Client: My target is a DUF2268 domain-containing protein from Gammaproteobacteria: MLASFRSGSLRRHVVHEVHHCLRMAGPGYGWTLGEAMISEGLLGQFVRRVLGSEPELWERALAPEELLSSPVEFQLLEATYYDHSEWFFGTGTRPRWLGYTLGYQMVDAWLAKQGEVDAATWVNVPAQDILANATQEGLVTRP

The starting design is a 66-residue minibinder: NELIDRIKAALDAGDLPEAIALLLELYREYRASGAFENPEDRKAVNDIGIKVLDRLIEEAKRERQQ

Co-folded model of the target and the binder:
């Protein structure tokens, strides 16, 4: 248990499960595309900022400049029914892993404006706070 | 809940891996029983989970100081 916890991939997996469970018990995973992106972004940024882990390939699939040059419309992020494969795996017209990378960057931009972030905030921060900041930063376009 | 008390005991003992394992067991039990539909049970899991996560953050900070 202890040795496995300190292993890179197993440590990441355990932290993933803990955060997922706590979000589910708190505000929930979310119903909209935007909420899903934020939930995935919070997990990735928690692992990076707290445990010192490098971002995964799907968390850095697009450069920040690419995201800023073609921001996603906020209206699309409000959808409660959406093609998960299109947004997260690139079937159709979307870049591969767009949802993971955009979520990661939206959370990063919000974190950049915070001081130290405590456990309660990591678990309970409303996705709307992060999405509002992402709109301010130009990662998402206003309607 | 007996798992919540065991998680607290593990935290007091400094046994973070045990606290995490018990927390995941608590989550599985509450999910299977439908307990998350009860606001008090939902809050109880959230509260103890935050304590475990606080300890995880503290341990990570300590590791970085070395």
């Amino acid at each position: 248990m202890l040795a496995s916890f300190r292993s890179g991939s197993l440590r990441r997996h355990v932290v993933h499960e803990v955060h997922h469970c706590l979000r589910m018990a708190g505000p929930g995973y979310g119903w909209t595309l935007g909420e899903a992106m934020i939930s995935e972004g919070l997990l990735g940024q928690f692992v990076r900022r707290v445990l010192g882990s490098e971002p995964e390939l799907w968390e850095r699939a697009l450069a920040p400049e690419e995201l800023l040059s073609s921001p996603v419309e906020f209206q699309l992020l409000e959808a409660t029914y959406y093609d998960h494969s299109e947004w997260f795996f690139g079937t159709g017209t979307r870049p591969r892993w767009l949802g993971y990378t955009l979520g990661y960057q939206m959370v990063d931009a919000w974190l950049a404006k915070q001081g130290e972030v405590d456990a309660a905030t990591w678990v309970n921060v409303p996705a709307q706070d992060i999405l509002a900041n992402a709109t301010q930063e130009g990662l998402v376009t206003r309607p | 809940n007996e798992l919540i008390d065991r998680i607290k005991a593990a935290l007091d003992a400094g046994d973070l891996p045990e606290a995490i394992a018990l927390l995941l067991e608590l989550y599985r039990e509450y999910r299977a029983s439908g307990a998350f539909e009860n606001p008090e049970d939902r809050k109880a899991v959230n509260d103890i989970g935050i304590k475990v996560l606080d300890r995880l953050i503290e341990e990570a900070k300590r590791e970085r100081q070395q």

How does it sit?

Consultant: Its second helix lies against target L2, F5, E17, V18, C21 and M24. Its third covers a hydrophobic surface formed by target L22, F46, V50, A119 and A120, with polar links to R11, E116 and N124. All structures and binding changes here are computed predictions, not laboratory measurements.

Client: The first trial makes L56I and A60L in the third helix, where L56 touches target F46 and A60 touches target V50. What happens?

Consultant: It scores below the starting design, which remains the parent sequence. I56 meets target V18 instead of F46, while L60 reaches target R11, V50 and L51. The added contacts may not repay losing the fit against F46.

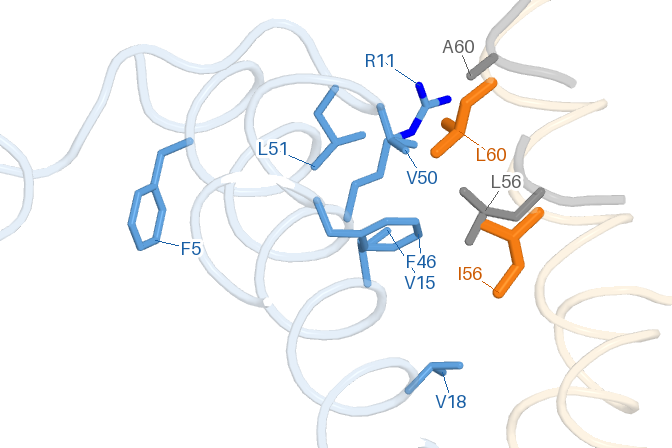
L56I and A60L near target V18, F46 and V50, with old side chains gray, new ones orange and target residues blue. Each close-up shows one of several predicted models, with close polar atoms joined by dashes; only those that persist from model to model count as bonds in the text.

Client: What about L16V? That second-helix leucine only grazes target F5.

Consultant: It is predicted to be neutral and is not kept. Valine makes no lasting contact, and there was probably little to lose.

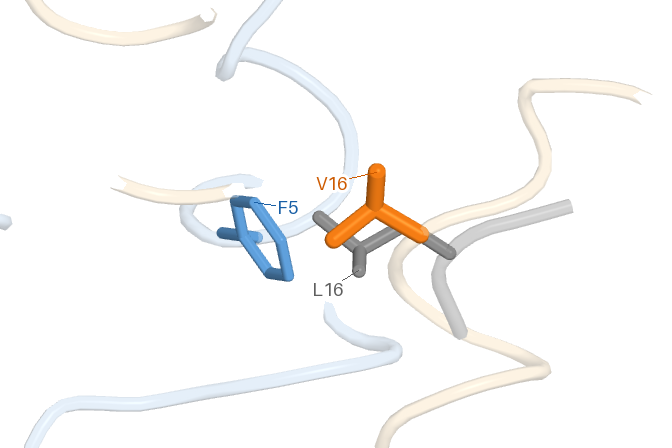
L16V beside target F5.

Client: And E40A with D54A, in the third helix? E40 has no steady partner, and D54 rests on target A119.

Consultant: The pair is predicted to be beneficial and joins the parent sequence. A40 makes no steady contact and A54 just brushes target A119, so contacts don't explain the gain. Alanine's helix preference or the reduced negative charge might.

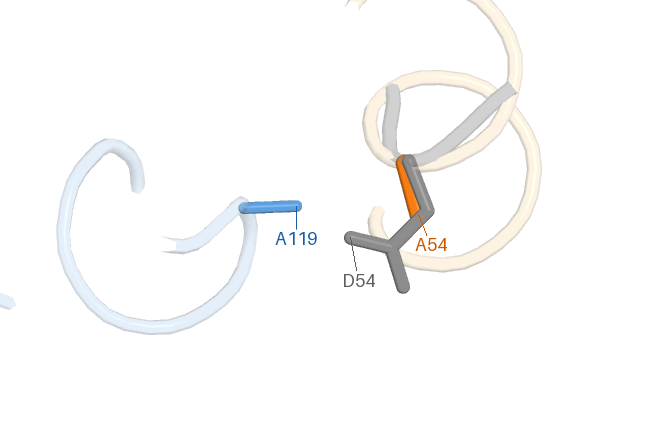
D54A beside target A119.

Client: Y27, in the second helix, lies against target C21 and M24. How does Y27F do?

Consultant: It scores level with the parent sequence, so tyrosine stays. Phenylalanine touches target C21 and L22, suggesting that the hydroxyl is dispensable.

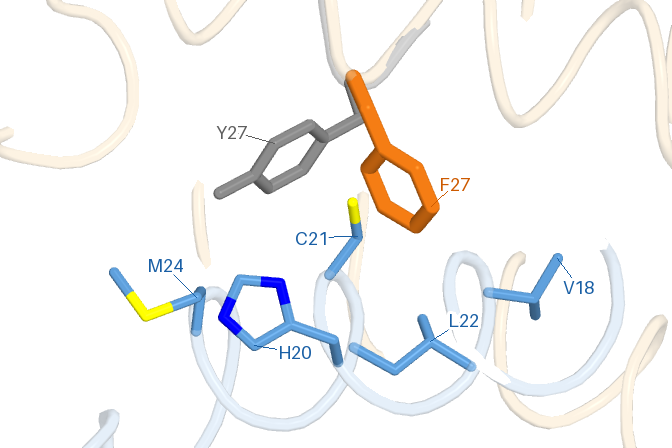
Y27F near target C21, L22 and M24.

Client: And I50Y? This third-helix isoleucine nestles against target A119, A120 and V123.

Consultant: The design is far less likely to bind, by the model. It cannot be placed reliably on the target, so I can only infer that the ring is too bulky there.

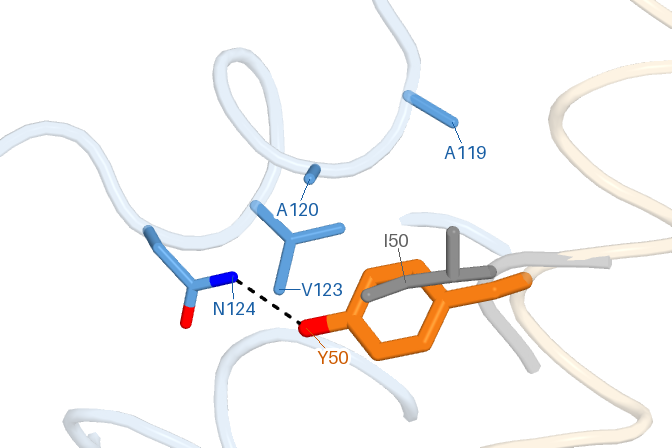
I50Y with target A119, A120, V123 and N124.

Client: Two turns along, I57 touches target F46 and A119. What does I57F do?

Consultant: It is predicted to be strongly deleterious. The ring keeps both partners and adds target D118 and W122, but touching more need not mean fitting better. Its bulk may disturb how the helix sits.

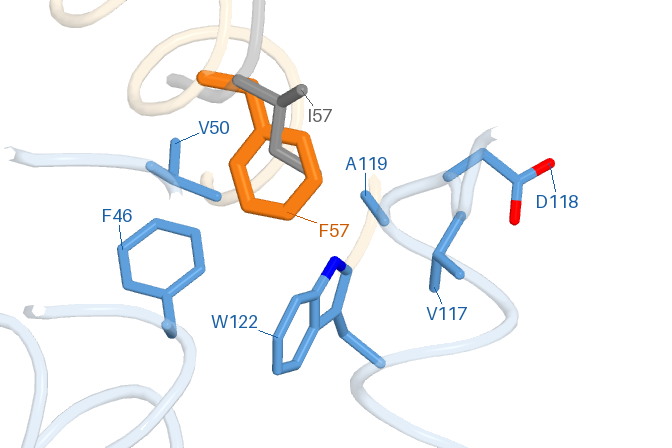
I57F among target F46, D118, A119 and W122.

Client: What of E63V with R64V, near the binder's end? In the parent sequence, E63 forms a salt bridge with target R6, and R64 hydrogen-bonds to the backbone of target V50.

Consultant: This design is predicted to bind more weakly. Neither valine holds a contact, so losing one or both polar links is a plausible cause.

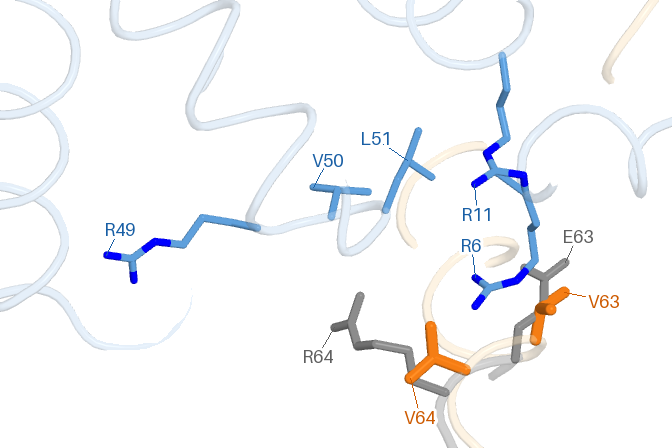
E63V and R64V near target R6, R11, R49 and V50.

Client: Suppose Y27I comes with I50F, changing the residues against target C21 and M24 and against target A119, A120 and V123?

Consultant: That scores far below the parent sequence, with no trustworthy bound arrangement. The resemblance to I50Y points to the ring at position 50, though this trial doesn't separate the mutations.

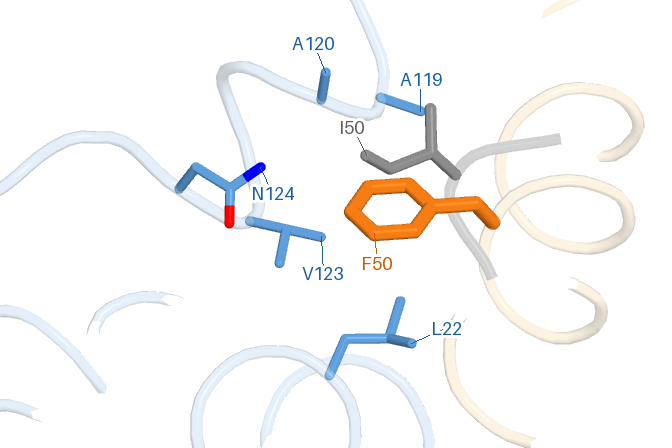
I50F with target L22, A119, A120 and V123.

Client: How about F36Y and E63H? F36, in the binder's loop, touches target A25, while E63 pairs with target R6.

Consultant: Together they are predicted to be neutral and are set aside. Neither new residue keeps a steady contact, which suggests those two interactions are not essential.

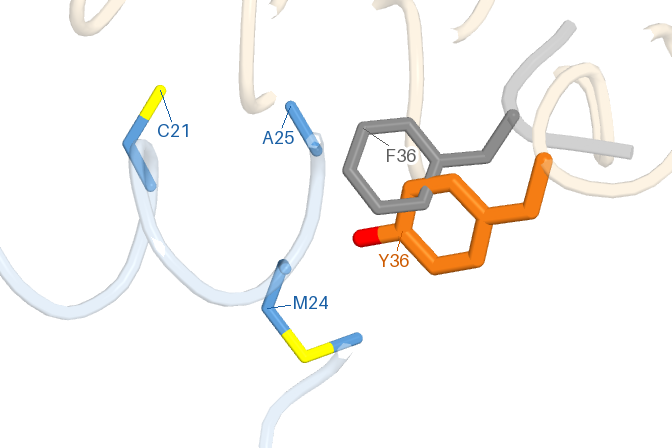
F36Y near target C21, M24 and A25.

Client: The next trial combines L24Y and Y27I in the second helix. L24 lies on target E17 and V18, and Y27 on target C21 and M24.

Consultant: Predicted binding is about unchanged, and the parent sequence stands. Y24 keeps target E17, while I27 touches target V18 and C21, and binder L23 also meets V18. The helix seems able to redistribute its packing.

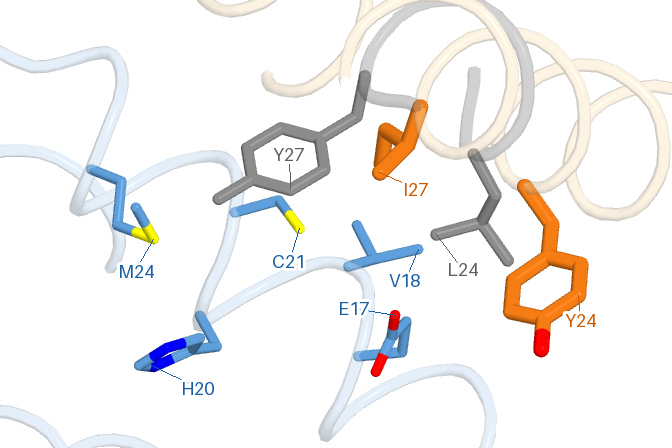
L24Y and Y27I near target E17, V18, C21 and M24.

Client: And L53M alone? That leucine, midway along the third helix, contacts target L22, F46 and A119.

Consultant: The design is predicted to bind more tightly and becomes the parent sequence. Methionine retains target F46 and A119 and trades L22 for H19 and V123. Its longer, flexible chain probably follows this surface better than branched leucine.

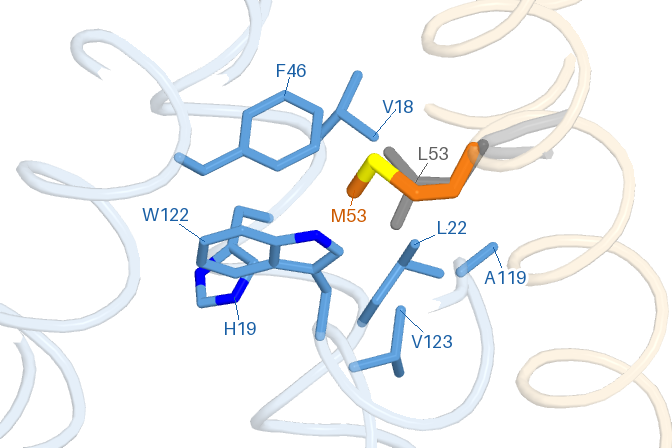
L53M among target H19, L22, F46, A119 and V123.

Client: What about A60D with E63R? A60 sits on target V50, and E63 now pairs with target R11.

Consultant: They are predicted to be strongly deleterious. D60 gains a salt bridge to target R11 but still lies on hydrophobic V50, and R63 brings a positive charge near that same arginine. Partial burial of the acid, repulsion, or both could outweigh the new bridge.

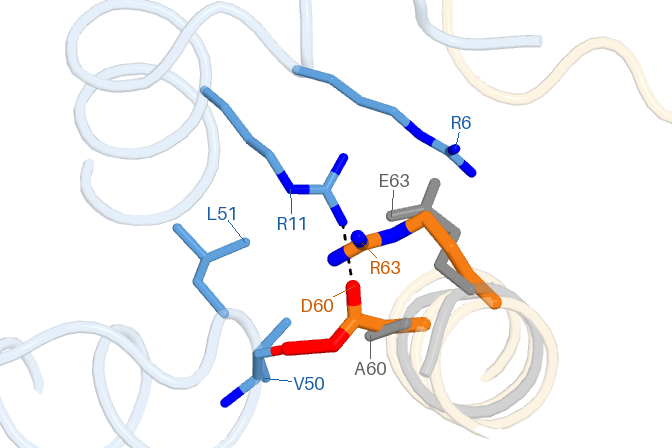
A60D and E63R near target R6, R11 and V50.

Client: And L24H with G49I? L24 covers target E17 and V18, while G49, in the third helix, hardly reaches target L22.

Consultant: The score is about the same, and neither is carried forward. H24 only skims target E17, whereas I49 fits against target C21, L22 and V123. Packing gained at one site may offset packing lost at the other.

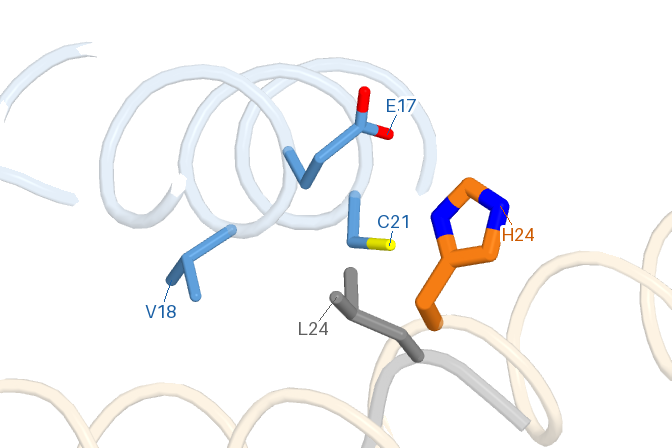
L24H near target E17, V18 and C21.

Client: How do Y27K and N46Y fare? Y27 rests on target C21 and M24, and N46, in the third helix, hydrogen-bonds to target N124.

Consultant: By the model, the design is much less likely to bind. K27 forms a salt bridge with target E17, and Y46 keeps the hydrogen bond and adds target V123. However, binder positions 24, 27 and 53 lose target V18, M24 and V123, respectively, so disrupted hydrophobic packing may be responsible.

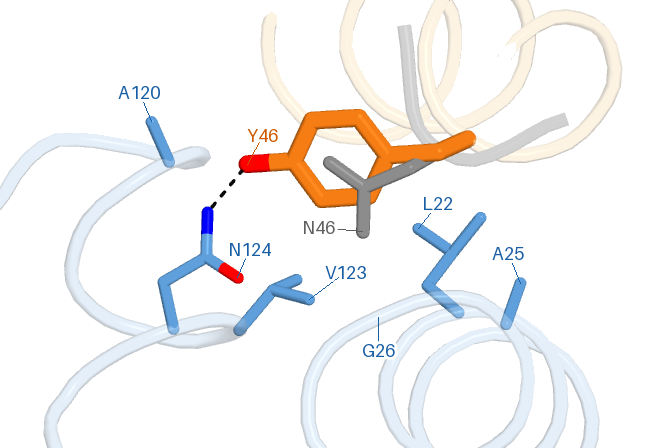
N46Y near target V123 and N124.

Client: What if N46H comes with M53Q? N46 bonds to target N124, and M53 touches target H19, F46, A119 and V123.

Consultant: The pair scores far below the parent sequence. H46 preserves the bond and adds target G26 and V123, while Q53 puts a polar amide against target L22, F46 and A119. Burying that amide is probably costly, though a ring at position 46 could also contribute.

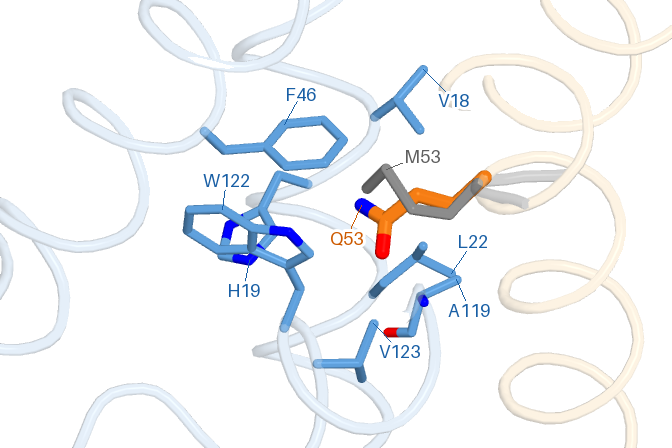
M53Q among target H19, L22, F46, A119 and V123.

Client: And F36M with E63F? F36 touches target A25, and E63 has its salt bridge to target R11.

Consultant: This design is predicted to bind much more tightly, and both mutations are kept. M36 stays on target A25, and F63 lies against target L2. Binder R42 also gains target A25 and Y29, and binder N46 bonds to the backbone of target L22. A new hydrophobic contact and a resettled loop may both help, but neither mutation can take the credit alone.

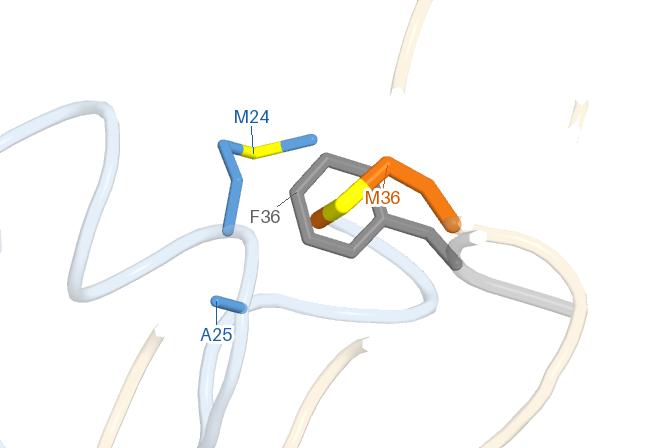
F36M beside target M24 and A25.

Client: Which design comes out best overall?

Consultant: That one, which scores far above the start and carries F36M, E40A, L53M, D54A and E63F: NELIDRIKAALDAGDLPEAIALLLELYREYRASGAMENPADRKAVNDIGIKVMARLIEEAKRFRQQ

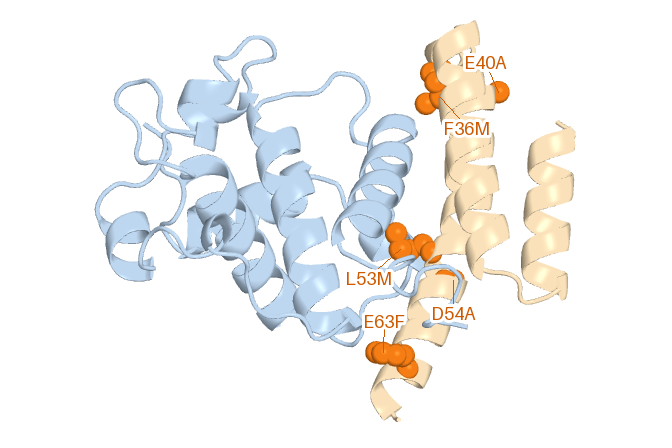
The final complex, with the target pale blue, the binder pale orange and side chains that differ from the start as orange spheres.

Client: So what does this target want from a binder?

Consultant: The predictions favor a nonpolar, nonaromatic core on the third helix. In the confidently modelled final interface, binder I50, M53, L56, I57 and A60 cover target F46, V50, A119 and V123, and methionine at 53 is the only gain traced to a single mutation. Around that core, binder N46, K61 and R64 supply polar links to target N124, E116 and the backbone of R49 and V50.

The model also favors methionine at binder position 36 together with phenylalanine at 63, and alanines at 40 and 54 as a pair. Positions 24 and 27 accept some variety, apparently when hydrophobic packing survives nearby.

The predictions argue most clearly against aromatic rings at binder positions 50 and 57. With less certainty, because the mutations came in pairs, they discourage rings at 46, a polar residue at 53, a larger or charged one at 60, and positive charge at 27 or 63.